Biochemist: Our target is a DinB-like domain-containing protein from Paenibacillus, and the binder is a nanobody, numbered sequentially along its chain.

Target: MDTTITRNNDEIRRNFELTLERYLQELELMSDAQLSYKPSDIEWSVGQMYQHLIQSAMKMHLANVRLCISADEDSGKKKNQGKTETGEAVFAQTSFPPIRIRVPASPEYTPLQPDGRESIIQGFNEVSDEMRRMELLLEGTTQECTLAHPSFGGLNAEEWFALVEMHYRHHFLQLERLKMAWEERVQR

Starting design: EVQLVESGGGTVQPGGSLRLSCEVSGTNIIPVSMGWDRQAPGKQRELVATIITNGKEIYADSVKGRFAISRDKDKNTVYLEMNNLKPEDTAVYYCDVDYIDKKTKKLTRSWGQGTQVTVSS

Folding the sequences together gives this model.
């Protein structure tokens, strides 16, 4: 029992909602200037980090939950490789390495600044709704189909679902760093 | 381009029944699931029921046992049988489809325009 997520999906969804609430509370406390502030040309703003959270969840993580579920029942003996060493460590420890979109850094993977705080709120609400939808869809799945994550290797539907919560929780480190960078800028 | 057309909505007394249907049209798609969401005034859109192409049916707790989802075997039409309707079921009901776009190979979701269901005494 060394590599399997042991939390049930209800617990994961509830923990995600607590994490999301904290991100929304922090957003409410930020000015528009703080939201768009980049500490340097190679770092993201908080707004870009929020866009990354929304896009990774909607376009990759939760999309892959749906794809795994749709393939899983009897066609779902589609074998992918197991997890990488990094993937095994992440799921065993519930800890992530620093996020670089899990892919090579490039302009096409750099999140755009958001249109504004309302677009972020709408995007987070969409992720929250999709998490609840996937929780229901995961009931009774066999967890045999996997889809490859660029850094973690083959993940099944429940692991892609759990990844959303783990990924959101991990970005608190980046959020705190960006808040400190803004505070230092304002003191100048 | 995918189009979804809902029909079968209307006004009914509490305890009544309605059958919604949704015809999905479009080329170059591979359906993955079809379903129904609803949105009551002042509330967020919420899942009602989904049927996956493998036949698995999923229901929101609030409608389980009262609603039944099904689809045409040729995969063009999805139905929602709504029984023992309550005032709380009053909403605009939206058909949705998840599909793989054959050109982009991406999973995509499309929504219909909605059909009104009103349950009032």
């Amino acid at each position: 029992m060394d590599t399997t997520i042991t939390r049930n999906n209800d617990e994961i969804r509830r923990n995600f909602e607590l994490t999301l609430e904290r991100y929304l509370q922090e957003l409410e406390l930020m000015s528009d200037a703080q939201l768009s502030y980049k500490p340097s040309d190679i770092e993201w703003s908080v707004g870009q980090m929020y866009q990354h959270l929304i896009q990774s969840a909607m376009k990759m993580h939760l999309a892959n939950v749906r794809l795994c579920i749709s393939a899983d029942e009897d066609s779902g003996k589609k074998k992918n490789q197991g997890k990488t060493e990094t993937g095994e460590a992440v799921f065993a420890q519930t800890s992530f390495p620093p996020i670089r979109i899990r892919v090579p850094a490039s302009p096409e993977y750099t999140p755009l600044q958001p249109d504004g705080r309302e677009s972020i709120i709408q995007g987070f609400n969409e992720v929250s709704d999709e998490m609840r939808r996937m929780e229901l869809l995961l009931e009774g799945t066999t967890q045999e189909c996997t889809l490859a994550h660029p850094s973690f290797g083959g993940l099944n539907a429940e692991e892609w679902f759990a990844l959303v919560e783990m990924h959101y929780r991990h970005h608190f480190l980046q959020l705190e760093r960006l808040k400190m960078a803004w505070e230092e800028r304002v003191q100048r | 381009e995918v189009q979804l057309v809902e029909s079968g909505g209307g006004t009914v007394q509490p305890g009544g029944s309605l059958r919604l249907s949704c015809e999905v049209s479009g080329t170059n798609i591979i359906p993955v699931s079809m379903g129904w969401d609803r949105q009551a005034p002042g509330k967020q859109r919420e899942l009602v029921a989904t049927i996956i192409t493998n036949g698995k049916e999923i229901y929101a707790d609030s409608v389980k046992g009262r609603f039944a989802i099904s689809r045409d075997k040729d995969k063009n039409t999805v139905y929602l049988e709504m029984n023992n309707l309550k005032p709380e079921d009053t909403a605009v009901y939206y058909c949705d489809v998840d599909y793989i776009d054959k050109k982009t190979k991406k999973l995509t979701r499309s929504w219909g325009q909605g059909t009104q269901v009103t349950v009032s005494s």

How does the nanobody sit?

Structural biologist: The structures are computed, so every effect on binding is a prediction, not a measurement. The nanobody covers two helical stretches of the target, around A63 to S70 and D129 to L138. CDR1 and the hydrophobic residues of CDR3 meet the first, while CDR2 reaches the second and the adjoining loops. Binder D37, D98 and R109 form salt bridges with target R133, R66 and E130, respectively.

Biochemist: What does the mutation L107V, in CDR3, do?

Structural biologist: The variant is expected to be a weaker binder. Leucine rests against target A63, R66 and L67. Valine is shorter and may reach them less well in this design, but the variant cannot be placed reliably.

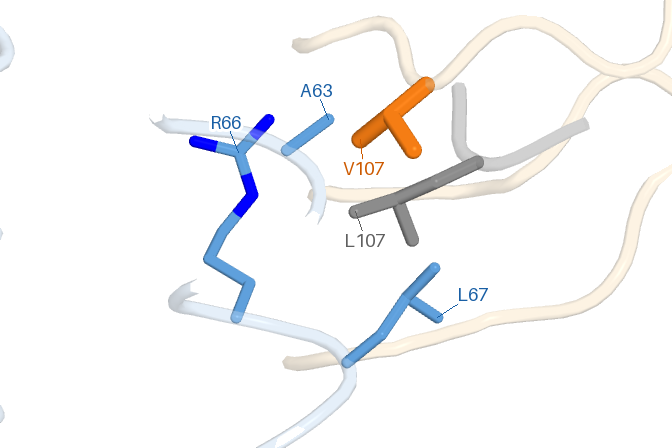
L107V beside target A63, R66 and L67, with the old side chain gray, the new one orange and target residues blue. Here and below, any dashes link polar atoms that lie close in one sampled model; the text counts only contacts that most of the models share.

Biochemist: And L107V together with I100V, also in CDR3?

Structural biologist: That pair is inferior to the start by the score. Both original side chains touch target L67, so trimming them may leave it less covered, though the new arrangement is uncertain.

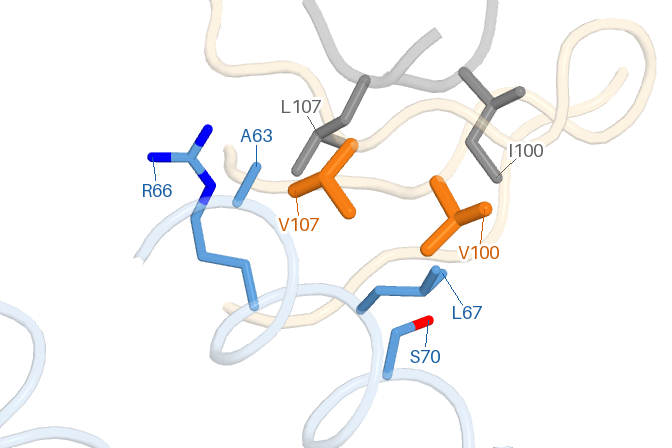
I100V and L107V with target A63, R66, L67 and S70.

Biochemist: What about R109Y, further along CDR3?

Structural biologist: Expect a weaker binder. Arginine lies near the like charges of target R66 and R133, but pairs with E130. Tyrosine removes both repulsion and salt bridge, and no dependable pose emerges. Perhaps the bridge matters more.

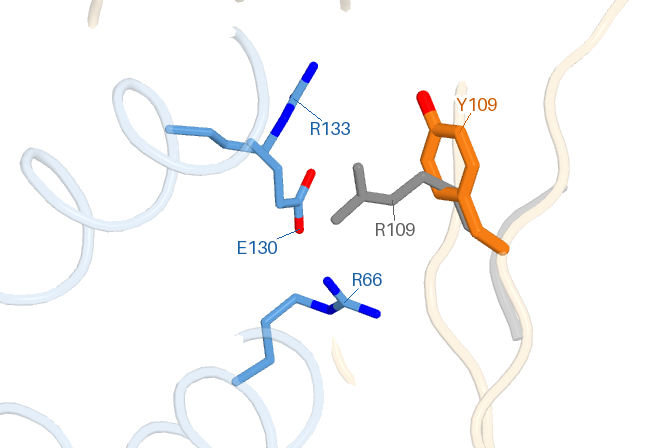
R109Y overlaid on the earlier pose, with target R66, E130 and R133.

Biochemist: How does D98E fare in the same loop?

Structural biologist: By the score, it is inferior. Aspartate pairs with target R66. Glutamate keeps the charge but adds a methylene, which might spoil the spacing; the modelled complex is too uncertain to tell.

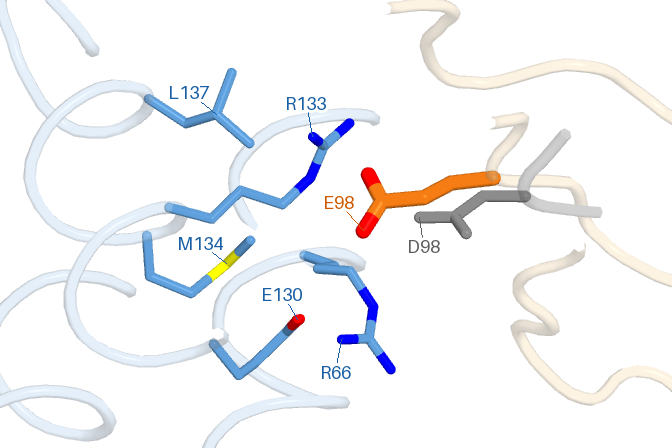
D98E with target R66, E130 and R133.

Biochemist: Suppose D98E comes with R109W?

Structural biologist: This too is expected to be a weaker binder. It alters the partners of target R66 and E130 together, and tryptophan cannot form a salt bridge. Its own effect is not isolated, and the new contacts are unclear.

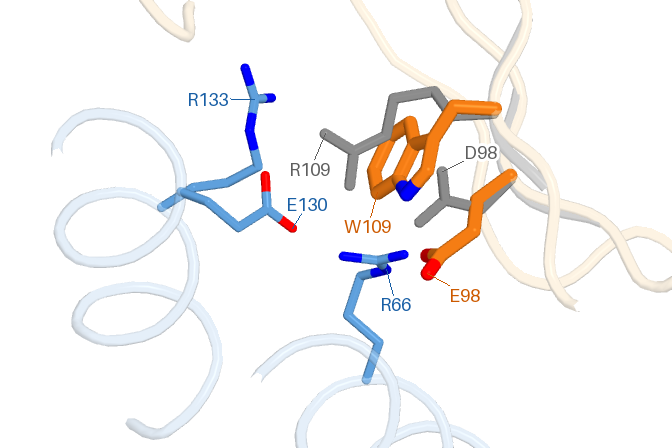
D98E and R109W overlaid on the earlier pose, with target R66, E130 and R133.

Biochemist: And R109N alone?

Structural biologist: It is inferior by the score, with no trustworthy placement. Asparagine is small and polar, so bulk alone seems an unlikely explanation at this position. Like the aromatics, it offers target E130 no positive charge.

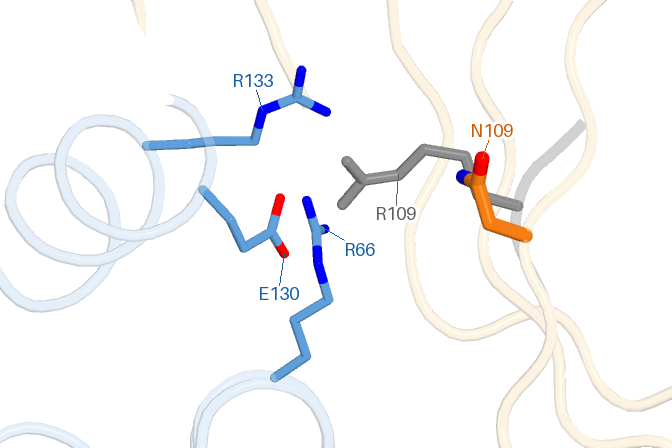
R109N with target R66, E130 and R133.

Biochemist: What happens with N54M, in CDR2?

Structural biologist: A weaker binder is expected. Asparagine lies against E73 of the target. Greasy methionine may suit those polar surroundings poorly, although where it would settle is unresolved.

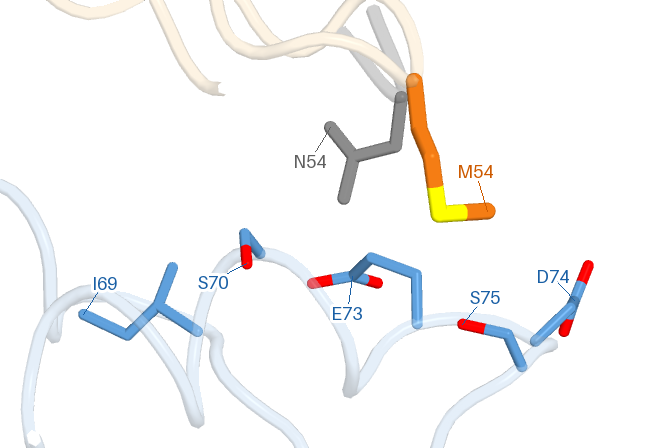
N54M overlaid on the earlier pose, near target I69, S70 and E73.

Biochemist: Back in CDR3, what about L107E?

Structural biologist: It comes out inferior by the score, so the start remains the running best. Glutamate could in principle pair with target R66, but no convincing pose supports that. Putting a charge where leucine meets target A63 and L67 is probably costly.

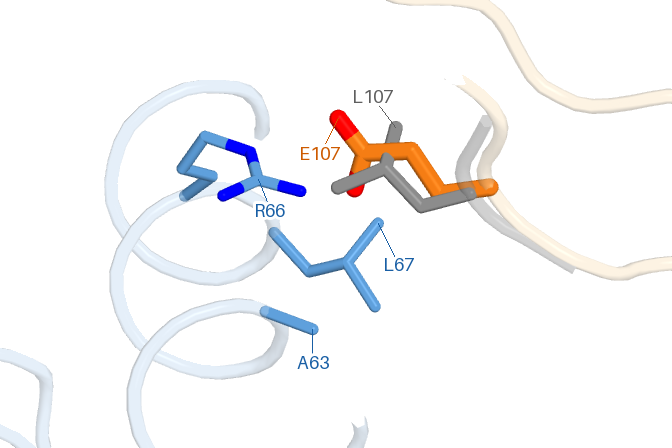
L107E overlaid on the earlier pose, with target A63, R66 and L67.

Biochemist: What does V32L do in CDR1?

Structural biologist: This variant is expected to be a stronger binder and becomes the running best. Leucine touches target S70, as valine does. Elsewhere, binder D96 gains a salt bridge with target R133, and binder R109 settles against that same arginine. The longer side chain may adjust how the whole nanobody sits.

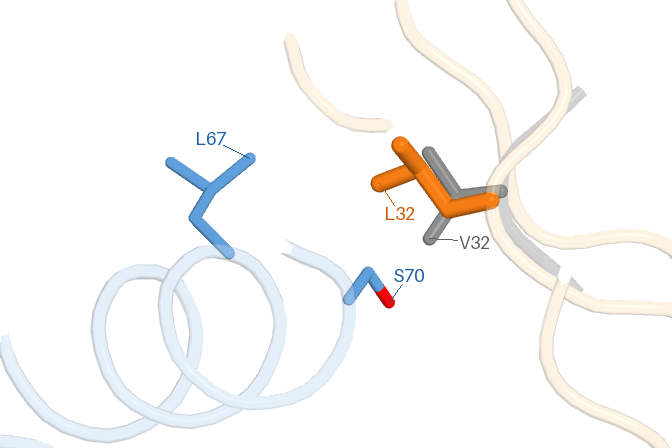
V32L with target L67 and S70.

Biochemist: With L32 in place, how does L107V fare?

Structural biologist: Now it is superior by the score, and it is kept. Valine retains leucine's contacts with target A63, R66 and L67, while binder L32 gains contact with L67 and a backbone hydrogen bond to target S70. Only V32L distinguishes this from the first step, so the mutation's effect depends on its background. Plausibly, the smaller residue lets L32 nestle closer.

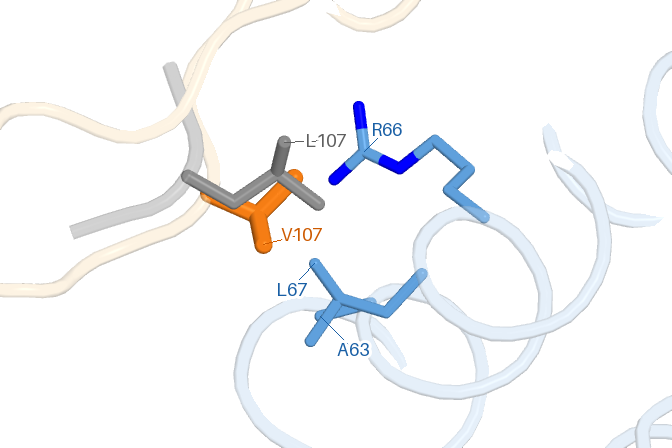
L107V with target A63, R66 and L67.

Biochemist: And T108F, next door?

Structural biologist: That is expected to be a far weaker binder than the running best. Threonine and phenylalanine both only graze target R66, but binder V107 loses its contact with that residue. The ring seems to disturb its neighbour while adding nothing useful.

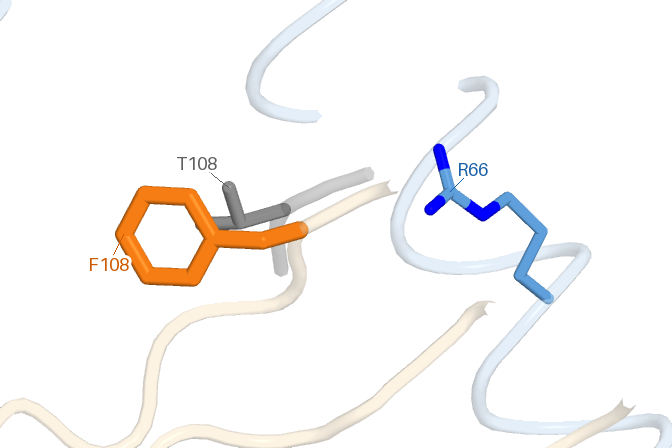
T108F with target R66.

Biochemist: What about R109Q on the running best?

Structural biologist: By the score, it is far inferior. Arginine here both bridges to target E130 and leans on R133. Glutamine is fairly long and polar but neutral, and gives no reliable pose, again suggesting that the charge matters.

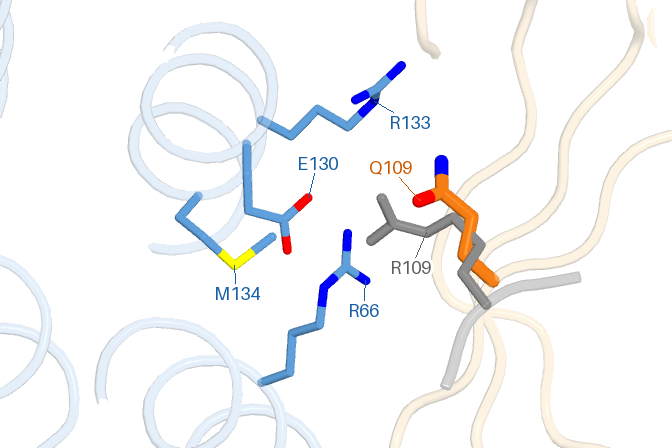
R109Q with target R66, E130, R133 and M134.

Biochemist: How about I52M in CDR2, combined with V107M?

Structural biologist: Expect a much weaker binder. I52 fits against target I69, S70 and L137, and V107 against A63, R66 and L67. Flexible methionines may fill those spaces less neatly than branched residues, but their placement is uncertain and neither can be blamed alone.

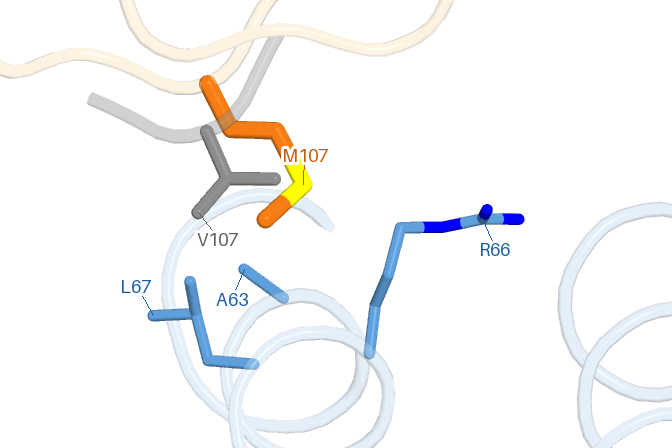
V107M with target A63, R66 and L67.

Biochemist: And I58V in CDR2 with D96L in CDR3?

Structural biologist: The pair is superior by the score, and both mutations join the running best. Valine preserves isoleucine's contacts with target L136 and L137. L96 gives up the salt bridge to target R133 and merely brushes it. Meanwhile, binder N54 gains a hydrogen bond to the backbone of target I69, and binder D98 comes near the like charge of target E130. A shift in seating may outweigh the electrostatic costs, but the contacts do not fully explain the gain, and neither mutation is isolated.

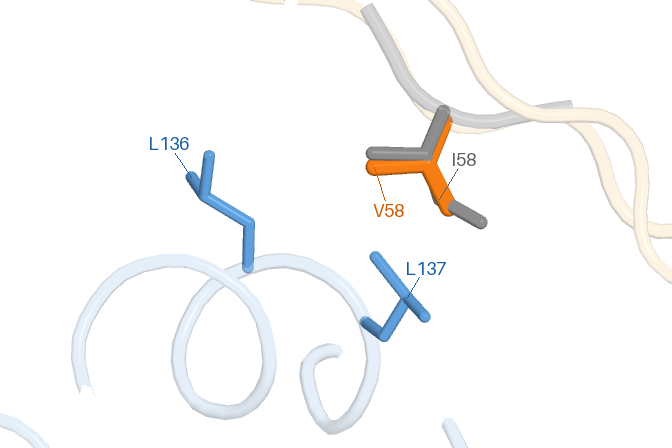
I58V with target L136 and L137.

Biochemist: What if N54S accompanies the reversal L96D?

Structural biologist: The result is expected to be a weaker binder. D96 regains its bridge to target R133, and binder D98 no longer sits close to target E130. However, serine loses asparagine's hydrogen bond to target I69 and finds no lasting contact. That suggests the bond is valuable, though the paired change prevents a firm assignment.

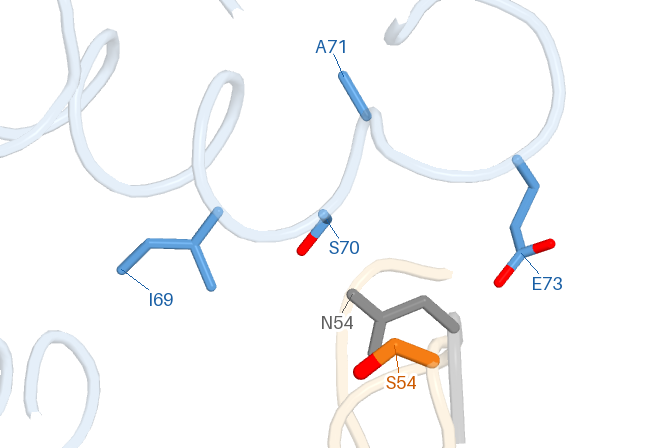
N54S with target I69, S70, A71 and E73.

Biochemist: What do I100W and V107A do together in CDR3?

Structural biologist: They make the design inferior by the score. Tryptophan keeps isoleucine's contact with target L67 and adds S75, while alanine retains L67 but loses A63 and R66. Binder I52 also leaves target S70, and binder K56 loses a hydrogen bond to target T141. Those losses apparently outweigh easing the repulsion between binder D98 and target E130.

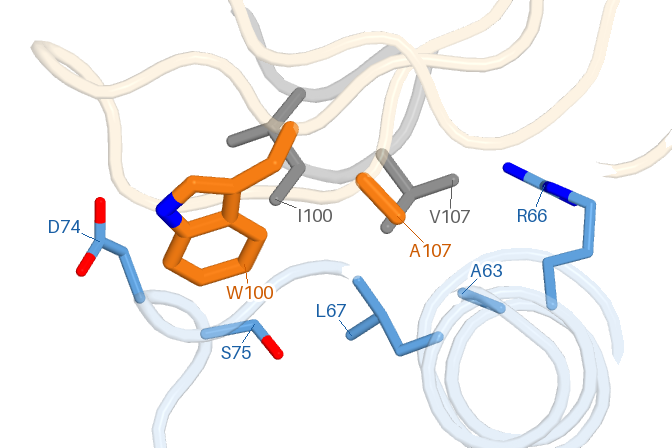
I100W and V107A with target A63, R66, L67 and S75.

Biochemist: And K56N, in CDR2?

Structural biologist: A far weaker binder is expected. Lysine donates hydrogen bonds to the target backbone at L137 and E139, and to T141, where a helix gives way to a loop. Shorter, neutral asparagine probably cannot reproduce that arrangement, and the variant has no well-defined pose.

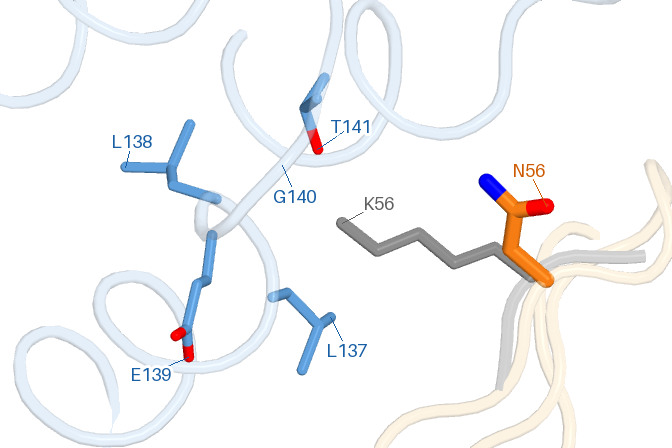
K56N overlaid on the earlier pose, with target L137, E139 and T141.

Biochemist: Which design is best overall?

Structural biologist: The one carrying V32L, I58V, D96L and L107V. It is expected to be a far stronger binder than the start, and its interface is modelled with confidence.

Its sequence: EVQLVESGGGTVQPGGSLRLSCEVSGTNIIPLSMGWDRQAPGKQRELVATIITNGKEVYADSVKGRFAISRDKDKNTVYLEMNNLKPEDTAVYYCLVDYIDKKTKKVTRSWGQGTQVTVSS

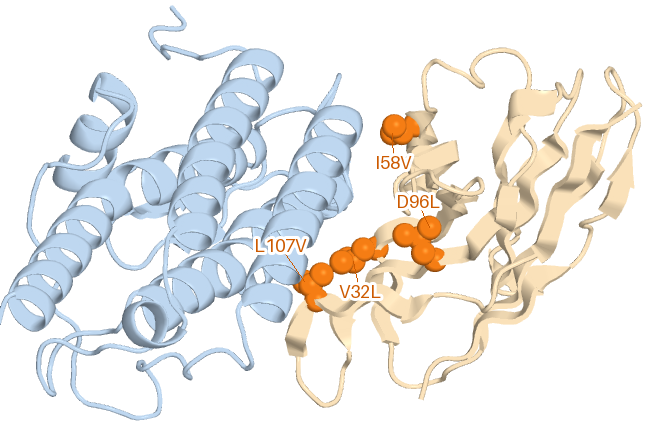
The final complex, with the target pale blue, the binder pale orange and side chains that differ from the start as orange spheres.

Biochemist: So what does this target want from a binder?

Structural biologist: The predictions favor branched aliphatic side chains over its helices: binder L32, I100 and V107 around target L67, I52 against target I69 and S70, and V58 against target L136 and L137. Size preferences are coupled, since valine at 107 is favored only once L32 is present.

They also favor keeping particular polar partners: binder K56 for the target's helix end and loop, N54 for the backbone of target I69, D98 for target R66, and R109 for target E130, despite nearby like charges. Framework D37 and L47 meet target R133, though neither is varied, and the further bridge from binder D96 appears dispensable.

They disfavor neutral replacements at binder position 109, glutamate at 98 or 107, phenylalanine at 108, methionine at 54, and trading the long, charged lysine at 56 for asparagine.